# Editing a minibinder against a bacterial thioredoxin-family protein

The target is a bacterial thioredoxin-family protein, possibly just one domain of it. All structures and outcomes here are computed, and none has been tested by experiment.

Target sequence: MKVTIQYFEGCPHWRIADARLRSVLRDLSRNDVHVSLELIESPDHAARVGFHGSPTVLVDGRDPFATGAEPGGMTCRVYATEEGRQGAPTEAQLRTLFTDDKVRNPPN

Starting design, a 66-residue minibinder: SIPLTRMRIFKLSEDEFFGIDKKGNRYHIYRSRLDPRYLVLALLDKNGEPDMAMLITRKQFERLKQ

Folding the sequences together gives this model.
């Protein structure tokens, strides 16, 4: 399993996402998960990778928090969370990504 | 996202600026190192740290000036 945090230089919330993700993986003893950072450098780069705004969390190349309505591009992303709007997913939201395989392919 | 609203611009250096809009929101504006065609527009929190940001063109920057 590979997790990538994509970010844009001006948006600081990737640091919060990275810290939360590492805390969740530690709590779940998921040493098998490889975490990497991808700096999105330009609008052309953002377009090539379909960047949904900073930060974006990809799990095996897919965005689990995508709603289909992301404006995308070189800008900060806003997450709807149980604690209100934030610049990064909560630990609770990130935890859901590391359940067994049935979560990745839910019935219906 | 950051609303592109008119603001008072103060030049800090060649490619670095500070902005204040009519609501008192404070902005740091600087040339993107990774793509120098663009400026970074960063909205600052109450501690003066970046909270949100986006890339803007120089044309968009000129439209921000009061």
């Amino acid at each position: 399993m590979k997790v990538t945090i994509q970010y844009f230089e001006g948006c600081p919330h990737w640091r919060i996402a990275d810290a939360r993700l590492r805390s969740v993986l530690r709590d779940l003893s998921r040493n098998d998960v490889h975490v990497s950072l991808e700096l999105i450098e330009s609008p052309d780069h953002a377009a090539r990778v379909g960047f949904h705004g900073s930060p974006t969390v990809l799990v095996d190349g897919r965005d689990p928090f995508a709603t289909g309505a992301e404006p995308g591009g070189m800008t900060c992303r806003v997450y709807a969370t149980e604690e209100g709007r934030q610049g990064a997913p909560t630990e609770a939201q990130l935890r859901t990504l590391f359940t067994d395989d049935k979560v990745r392919n839910p019935p219906n | 996202s950051i609303p592109l609203t008119r603001m008072r611009i103060f030049k800090l250096s060649e490619d670095e600026f500070f902005g204040i809009d009519k609501k008192g929101n404070r902005y740091h504006i600087y040339r993107s190192r990774l793509d120098p065609r663009y400026l970074v527009l960063a909205l600052l929190d109450k501690n003066g740290e970046p909270d949100m940001a986006m890339l803007i063109t120089r044309k968009q920057f000129e439209r921000l000036k009061q």

The binder's fifth strand lies along the target's M74 to C76, with backbone hydrogen bonds joining binder A53 to C76 and binder L55 to M74. From the fourth strand, V40 meets target E9 and Y38 meets target P43. In a binder loop, L34, D35 and R37 reach the target's E9, L39, E41, S42 and D44.

Each variant edits the current lead, initially the starting design, and is compared with it. Edits always name binder residues.

## D35Y

Problem: What happens when this loop aspartate becomes tyrosine?

Solution: Predicted affinity is far lower. D35 rests against target S42, whereas the tyrosine variant cannot be placed reliably on the target. The loop may tolerate a large, uncharged ring poorly.

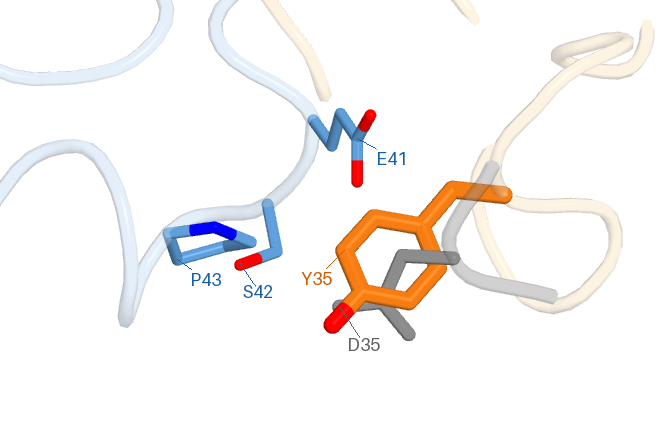
D35Y near E41, S42 and P43, with the old side chain gray, the new one orange and target residues blue. Only one of the repeated predictions is pictured each time, with dashes for its possible hydrogen bonds; a bond that most other predictions lack is treated as absent in the text.

## V40I

Problem: How does one extra carbon on the fourth strand affect the design?

Solution: Computed binding goes up, and V40I becomes the current lead. Valine touches only target E9, while isoleucine also reaches F8 and G10. This broader fit appears to outweigh the loss of binder R37's salt bridge to target D44.

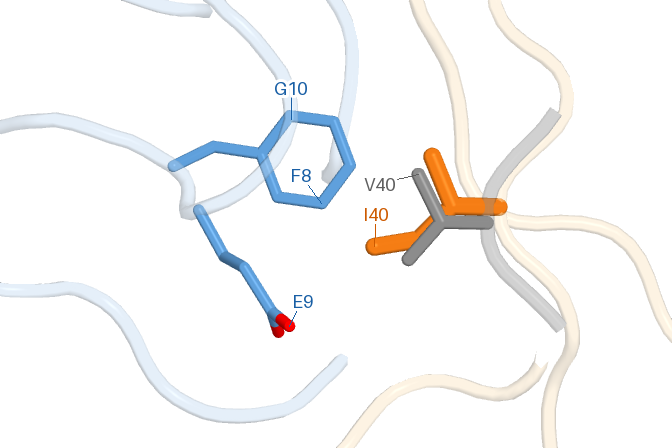
V40I with target F8, E9 and G10.

## D35L

Problem: How does leucine fare in place of the loop aspartate?

Solution: The variant ranks far lower. Leucine still touches target S42, and binder M52 gains target V78, but binder L34 loses target E41. Taken with tyrosine, this suggests that the loop prefers a small polar residue here.

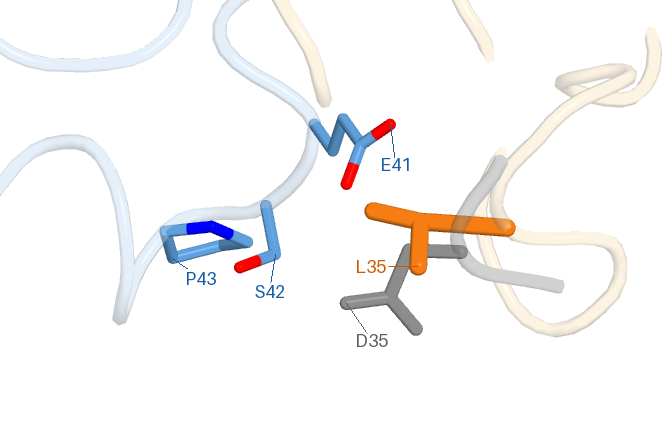
D35L with target E41, S42 and P43.

## P50W

Problem: What follows from putting tryptophan in the loop before the fifth strand?

Solution: The edit is predicted to diminish binding sharply. Proline only grazes target G10 and P12. Tryptophan presses against both, but binder M52 loses target C76. The bulk, or the loss of proline's rigidity, may disturb the neighboring strand.

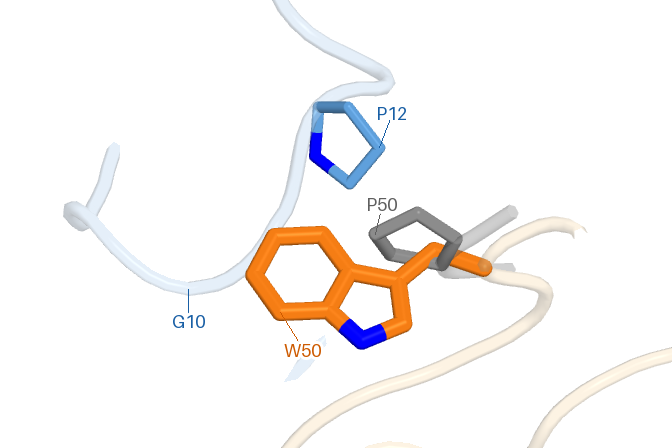
P50W with target G10 and P12.

## I40W

Problem: What does an aromatic side chain do at position 40?

Solution: The predicted effect is strongly negative. Isoleucine fits against target F8, E9 and G10, but tryptophan yields no dependable model of the complex. The space that accepts an extra carbon probably cannot hold a double ring.

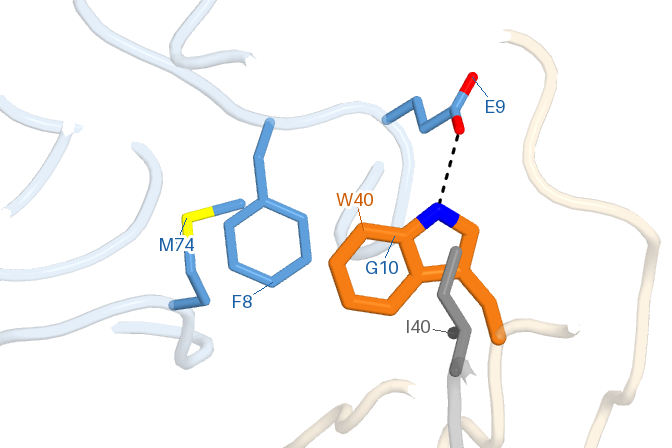
I40W with target F8, E9, G10 and M74.

## M52G

Problem: What happens when this fifth-strand methionine loses its side chain?

Solution: Computed binding hardly changes, so the current lead stays. Methionine lies against target C76, while glycine merely brushes P12, H13 and C76. Binder D51 gains a hydrogen bond to target H13 and binder A53 reaches target F8, which may compensate.

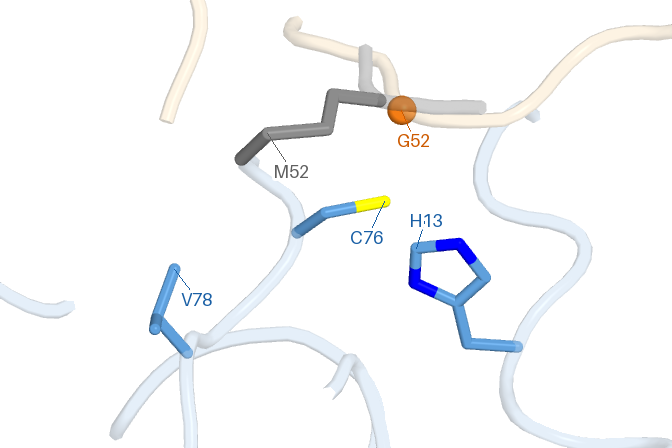
M52G with target H13, C76 and V78.

## L55V

Problem: How does a shorter side chain fare farther along that strand?

Solution: Predicted affinity is lower. Valine keeps leucine's contacts with target F8 and M74, including the backbone bond to M74, but misses P43. Binder I40 also loses target G10. Leucine's length seems useful for spanning this nonpolar patch.

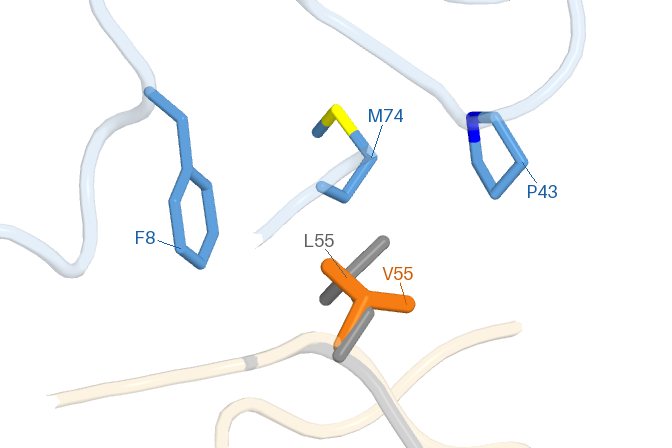
L55V with target F8, P43 and M74.

## D51I

Problem: What if the fifth strand's aspartate becomes isoleucine?

Solution: Computed binding goes down steeply. D51 makes a backbone hydrogen bond to target H13, which isoleucine only skims. A branched, nonpolar side chain may be poorly suited to this spot beside a polar histidine.

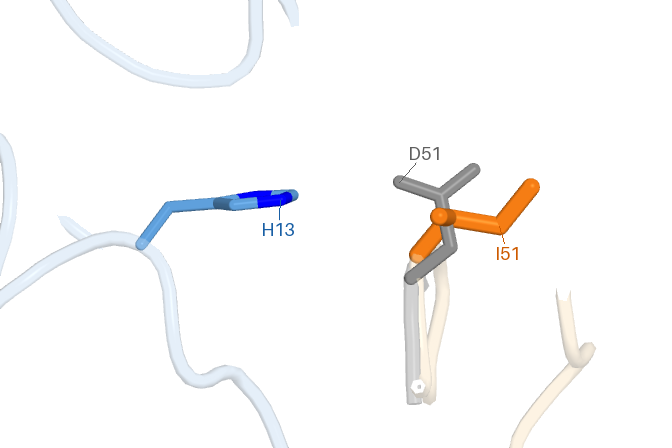
D51I with target H13.

## A53I

Problem: How does the design respond to isoleucine at position 53?

Solution: It ranks much lower. Alanine sits against target G10 and makes backbone hydrogen bonds to T75 and C76. With isoleucine, the binder's placement becomes uncertain, plausibly because the larger group crowds this close approach.

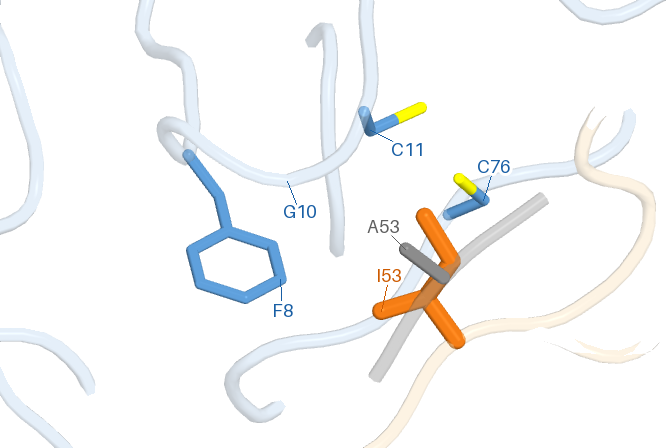
A53I with target F8, G10, C11 and C76.

## A53M

Problem: What about flexible, unbranched methionine at the same position?

Solution: The predicted effect is again strongly negative. Alanine's snug arrangement against target G10 and C76 gives way to an unreliable complex. Since branched and unbranched replacements fare alike, size is the likelier obstacle.

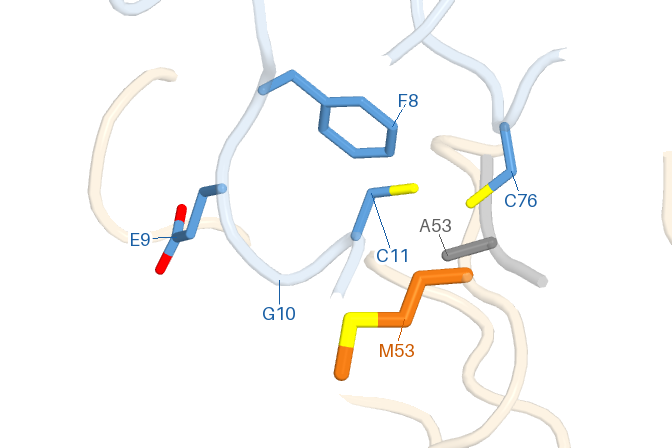
A53M with target F8, E9, G10, C11 and C76.

## L34V

Problem: What comes of shortening this loop leucine to valine?

Solution: The edit is predicted to boost binding, and it joins V40I in the current lead. Valine retains the contacts with target E9, L39 and E41 and adds a backbone hydrogen bond to E9, perhaps by letting the loop settle closer. Binder P50 gains target P12 and binder M52 gains target V78, while binder D35 leaves target S42.

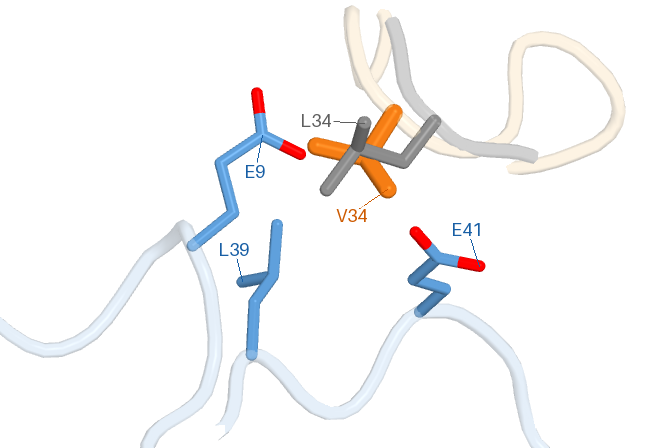
L34V with target E9, L39 and E41.

## S13G

Problem: What does glycine do in the binder's first strand?

Solution: The variant ranks about level and is not kept. Neither serine nor glycine makes lasting contact with the target. Elsewhere, binder R33 gains a salt bridge to target E9, and binder M52 loses target V78.

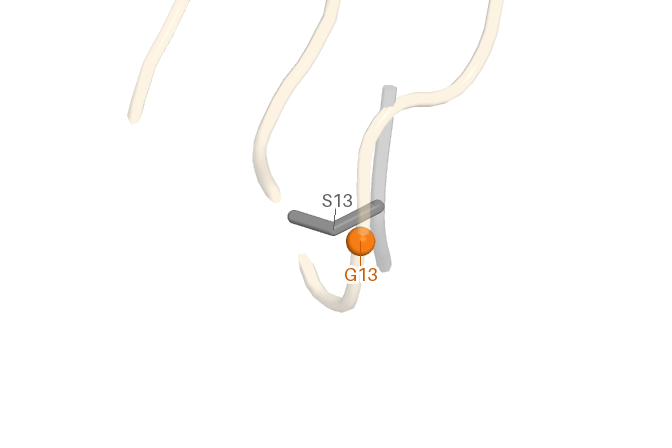
S13G, with no target residue near enough to draw.

## T5V

Problem: What if a loop threonine near the binder's N-terminus becomes valine?

Solution: Predicted affinity is essentially unchanged, and threonine stays. Neither residue engages the target consistently, which probably explains why trading a hydroxyl for a methyl matters so little.

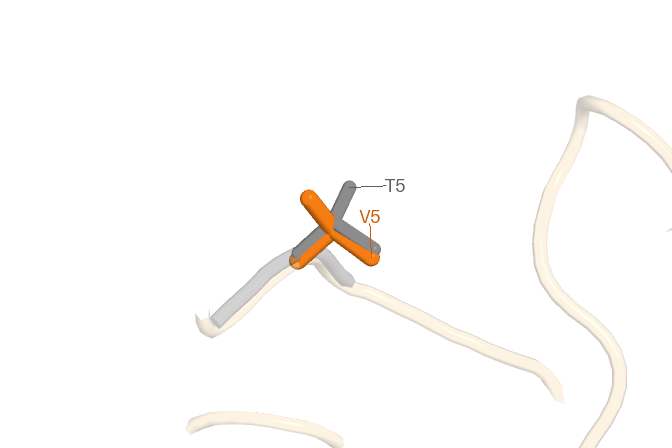
T5V, with no target residue within drawing range.

## S32K

Problem: How does a positive charge fare in place of this loop serine?

Solution: Computed binding goes down markedly. Serine hydrogen-bonds to target E9. Lysine forms a salt bridge with it, touches target E41 and bonds to that residue's backbone. However, binder R33 and V34 lose their backbone bonds to E9, and V34 no longer rests against it. The long side chain seems to disrupt the loop's grip.

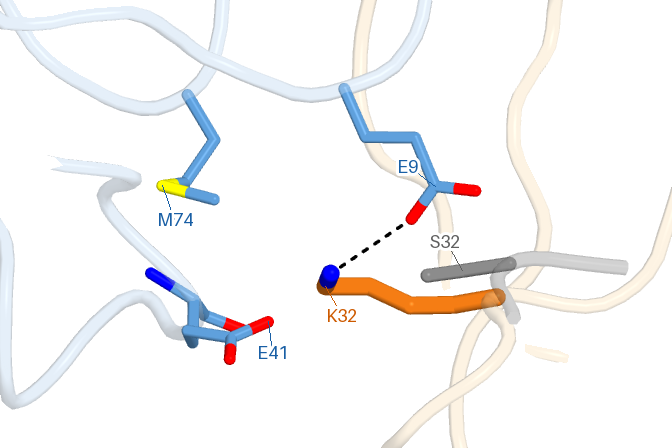
S32K with target E9, E41 and M74.

## D51N

Problem: What is the effect of exchanging this aspartate for its neutral amide?

Solution: The predicted effect is negligible, so aspartate remains. Asparagine loses the backbone bond to target H13 and only grazes H13 and C76, while binder P50 loses target P12. Isoleucine also loses that bond, so polarity or shape probably matters more here than the bond or the charge.

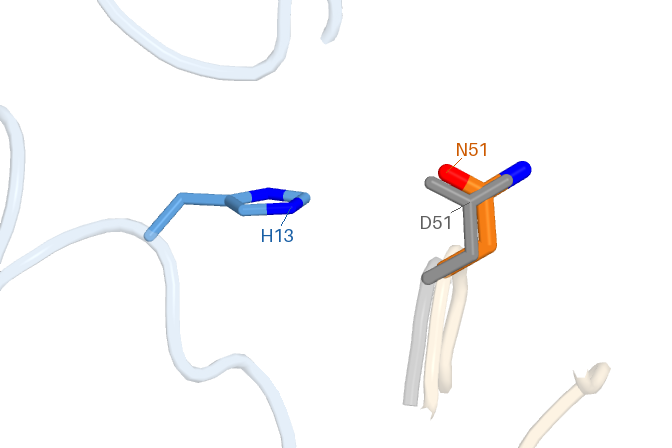
D51N with target H13.

## A53P

Problem: How does compact proline compare with alanine at position 53?

Solution: Predicted affinity is much lower. Proline keeps the contact with target G10 and the backbone bond to T75, and it touches C76. Lacking an amide hydrogen, though, it loses the backbone pairing with C76, a likely cost on top of its added bulk. Binder P50 also loses target P12.

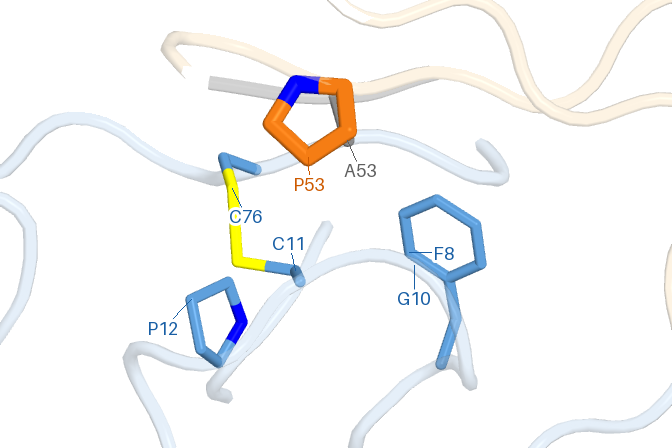
A53P with target F8, G10, C11, P12 and C76.

## Y30R

Problem: What happens when this third-strand tyrosine becomes arginine?

Solution: The variant ranks higher and becomes the current lead. Tyrosine only brushes target G10, whereas arginine forms a salt bridge with target E9, apparently without disturbing the loop's bonds to it. Binder D51 gains a hydrogen bond to target H13, although binder I40, P50 and M52 lose target F8, P12 and V78, respectively.

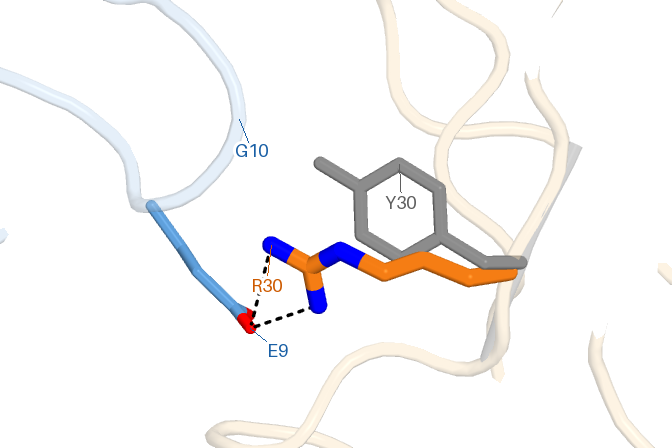
Y30R with target E9 and G10.

## S32R

Problem: With R30 present, what does arginine do at position 32?

Solution: It is predicted to diminish binding greatly. Arginine trades serine's hydrogen bond to target E9 for a salt bridge and bonds to the backbone of target E41, while binder I40 regains target F8. As with lysine, binder R33 and V34 lose their hold on E9, suggesting that the loop needs a short residue here.

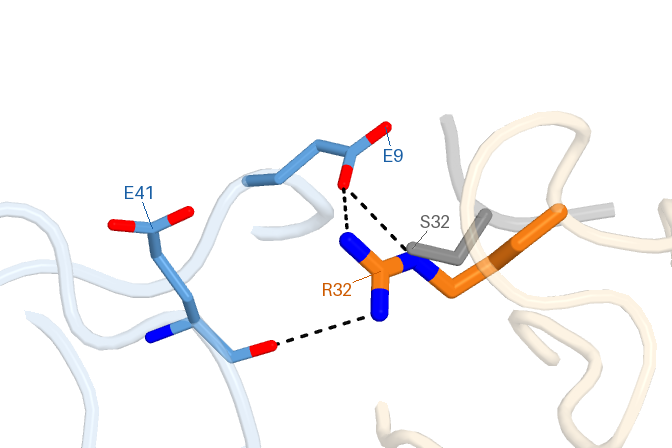
S32R with target E9 and E41.

## The final design

The best design carries Y30R+L34V+V40I. It ranks far higher than the start, and its interface is predicted with confidence.

Final sequence: SIPLTRMRIFKLSEDEFFGIDKKGNRYHIRRSRVDPRYLILALLDKNGEPDMAMLITRKQFERLKQ

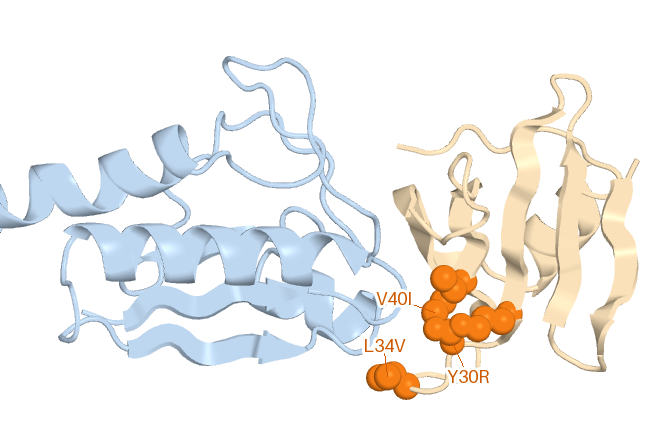
The final complex, with the target pale blue, the binder pale orange and side chains that differ from the start as orange spheres.

## What this target wants from a binder

The predictions favor surrounding target E9 with complementary partners: arginine at binder position 30, a small serine at 32, and backbone hydrogen bonds from 33 and 34, with valine preferred to leucine at 34. Long, positive side chains at 32 are disfavored despite their salt bridges.

They also favor backbone pairing with target M74 and C76. Binder position 53 calls for alanine, which is small and has an amide hydrogen, rather than isoleucine, methionine or proline. Medium-sized nonpolar side chains suit the neighboring surface: leucine at 55 reaches target P43, and isoleucine at 40 lies against target E9 and G10. Binder Y38 and M54 also touch the target, but their preferences are untested.

Position 51, beside target H13, is best kept small and polar. The predictions argue against tyrosine or leucine at 35 and tryptophan at 40 or 50, while the edits tried at 5, 13 and 52 make little difference.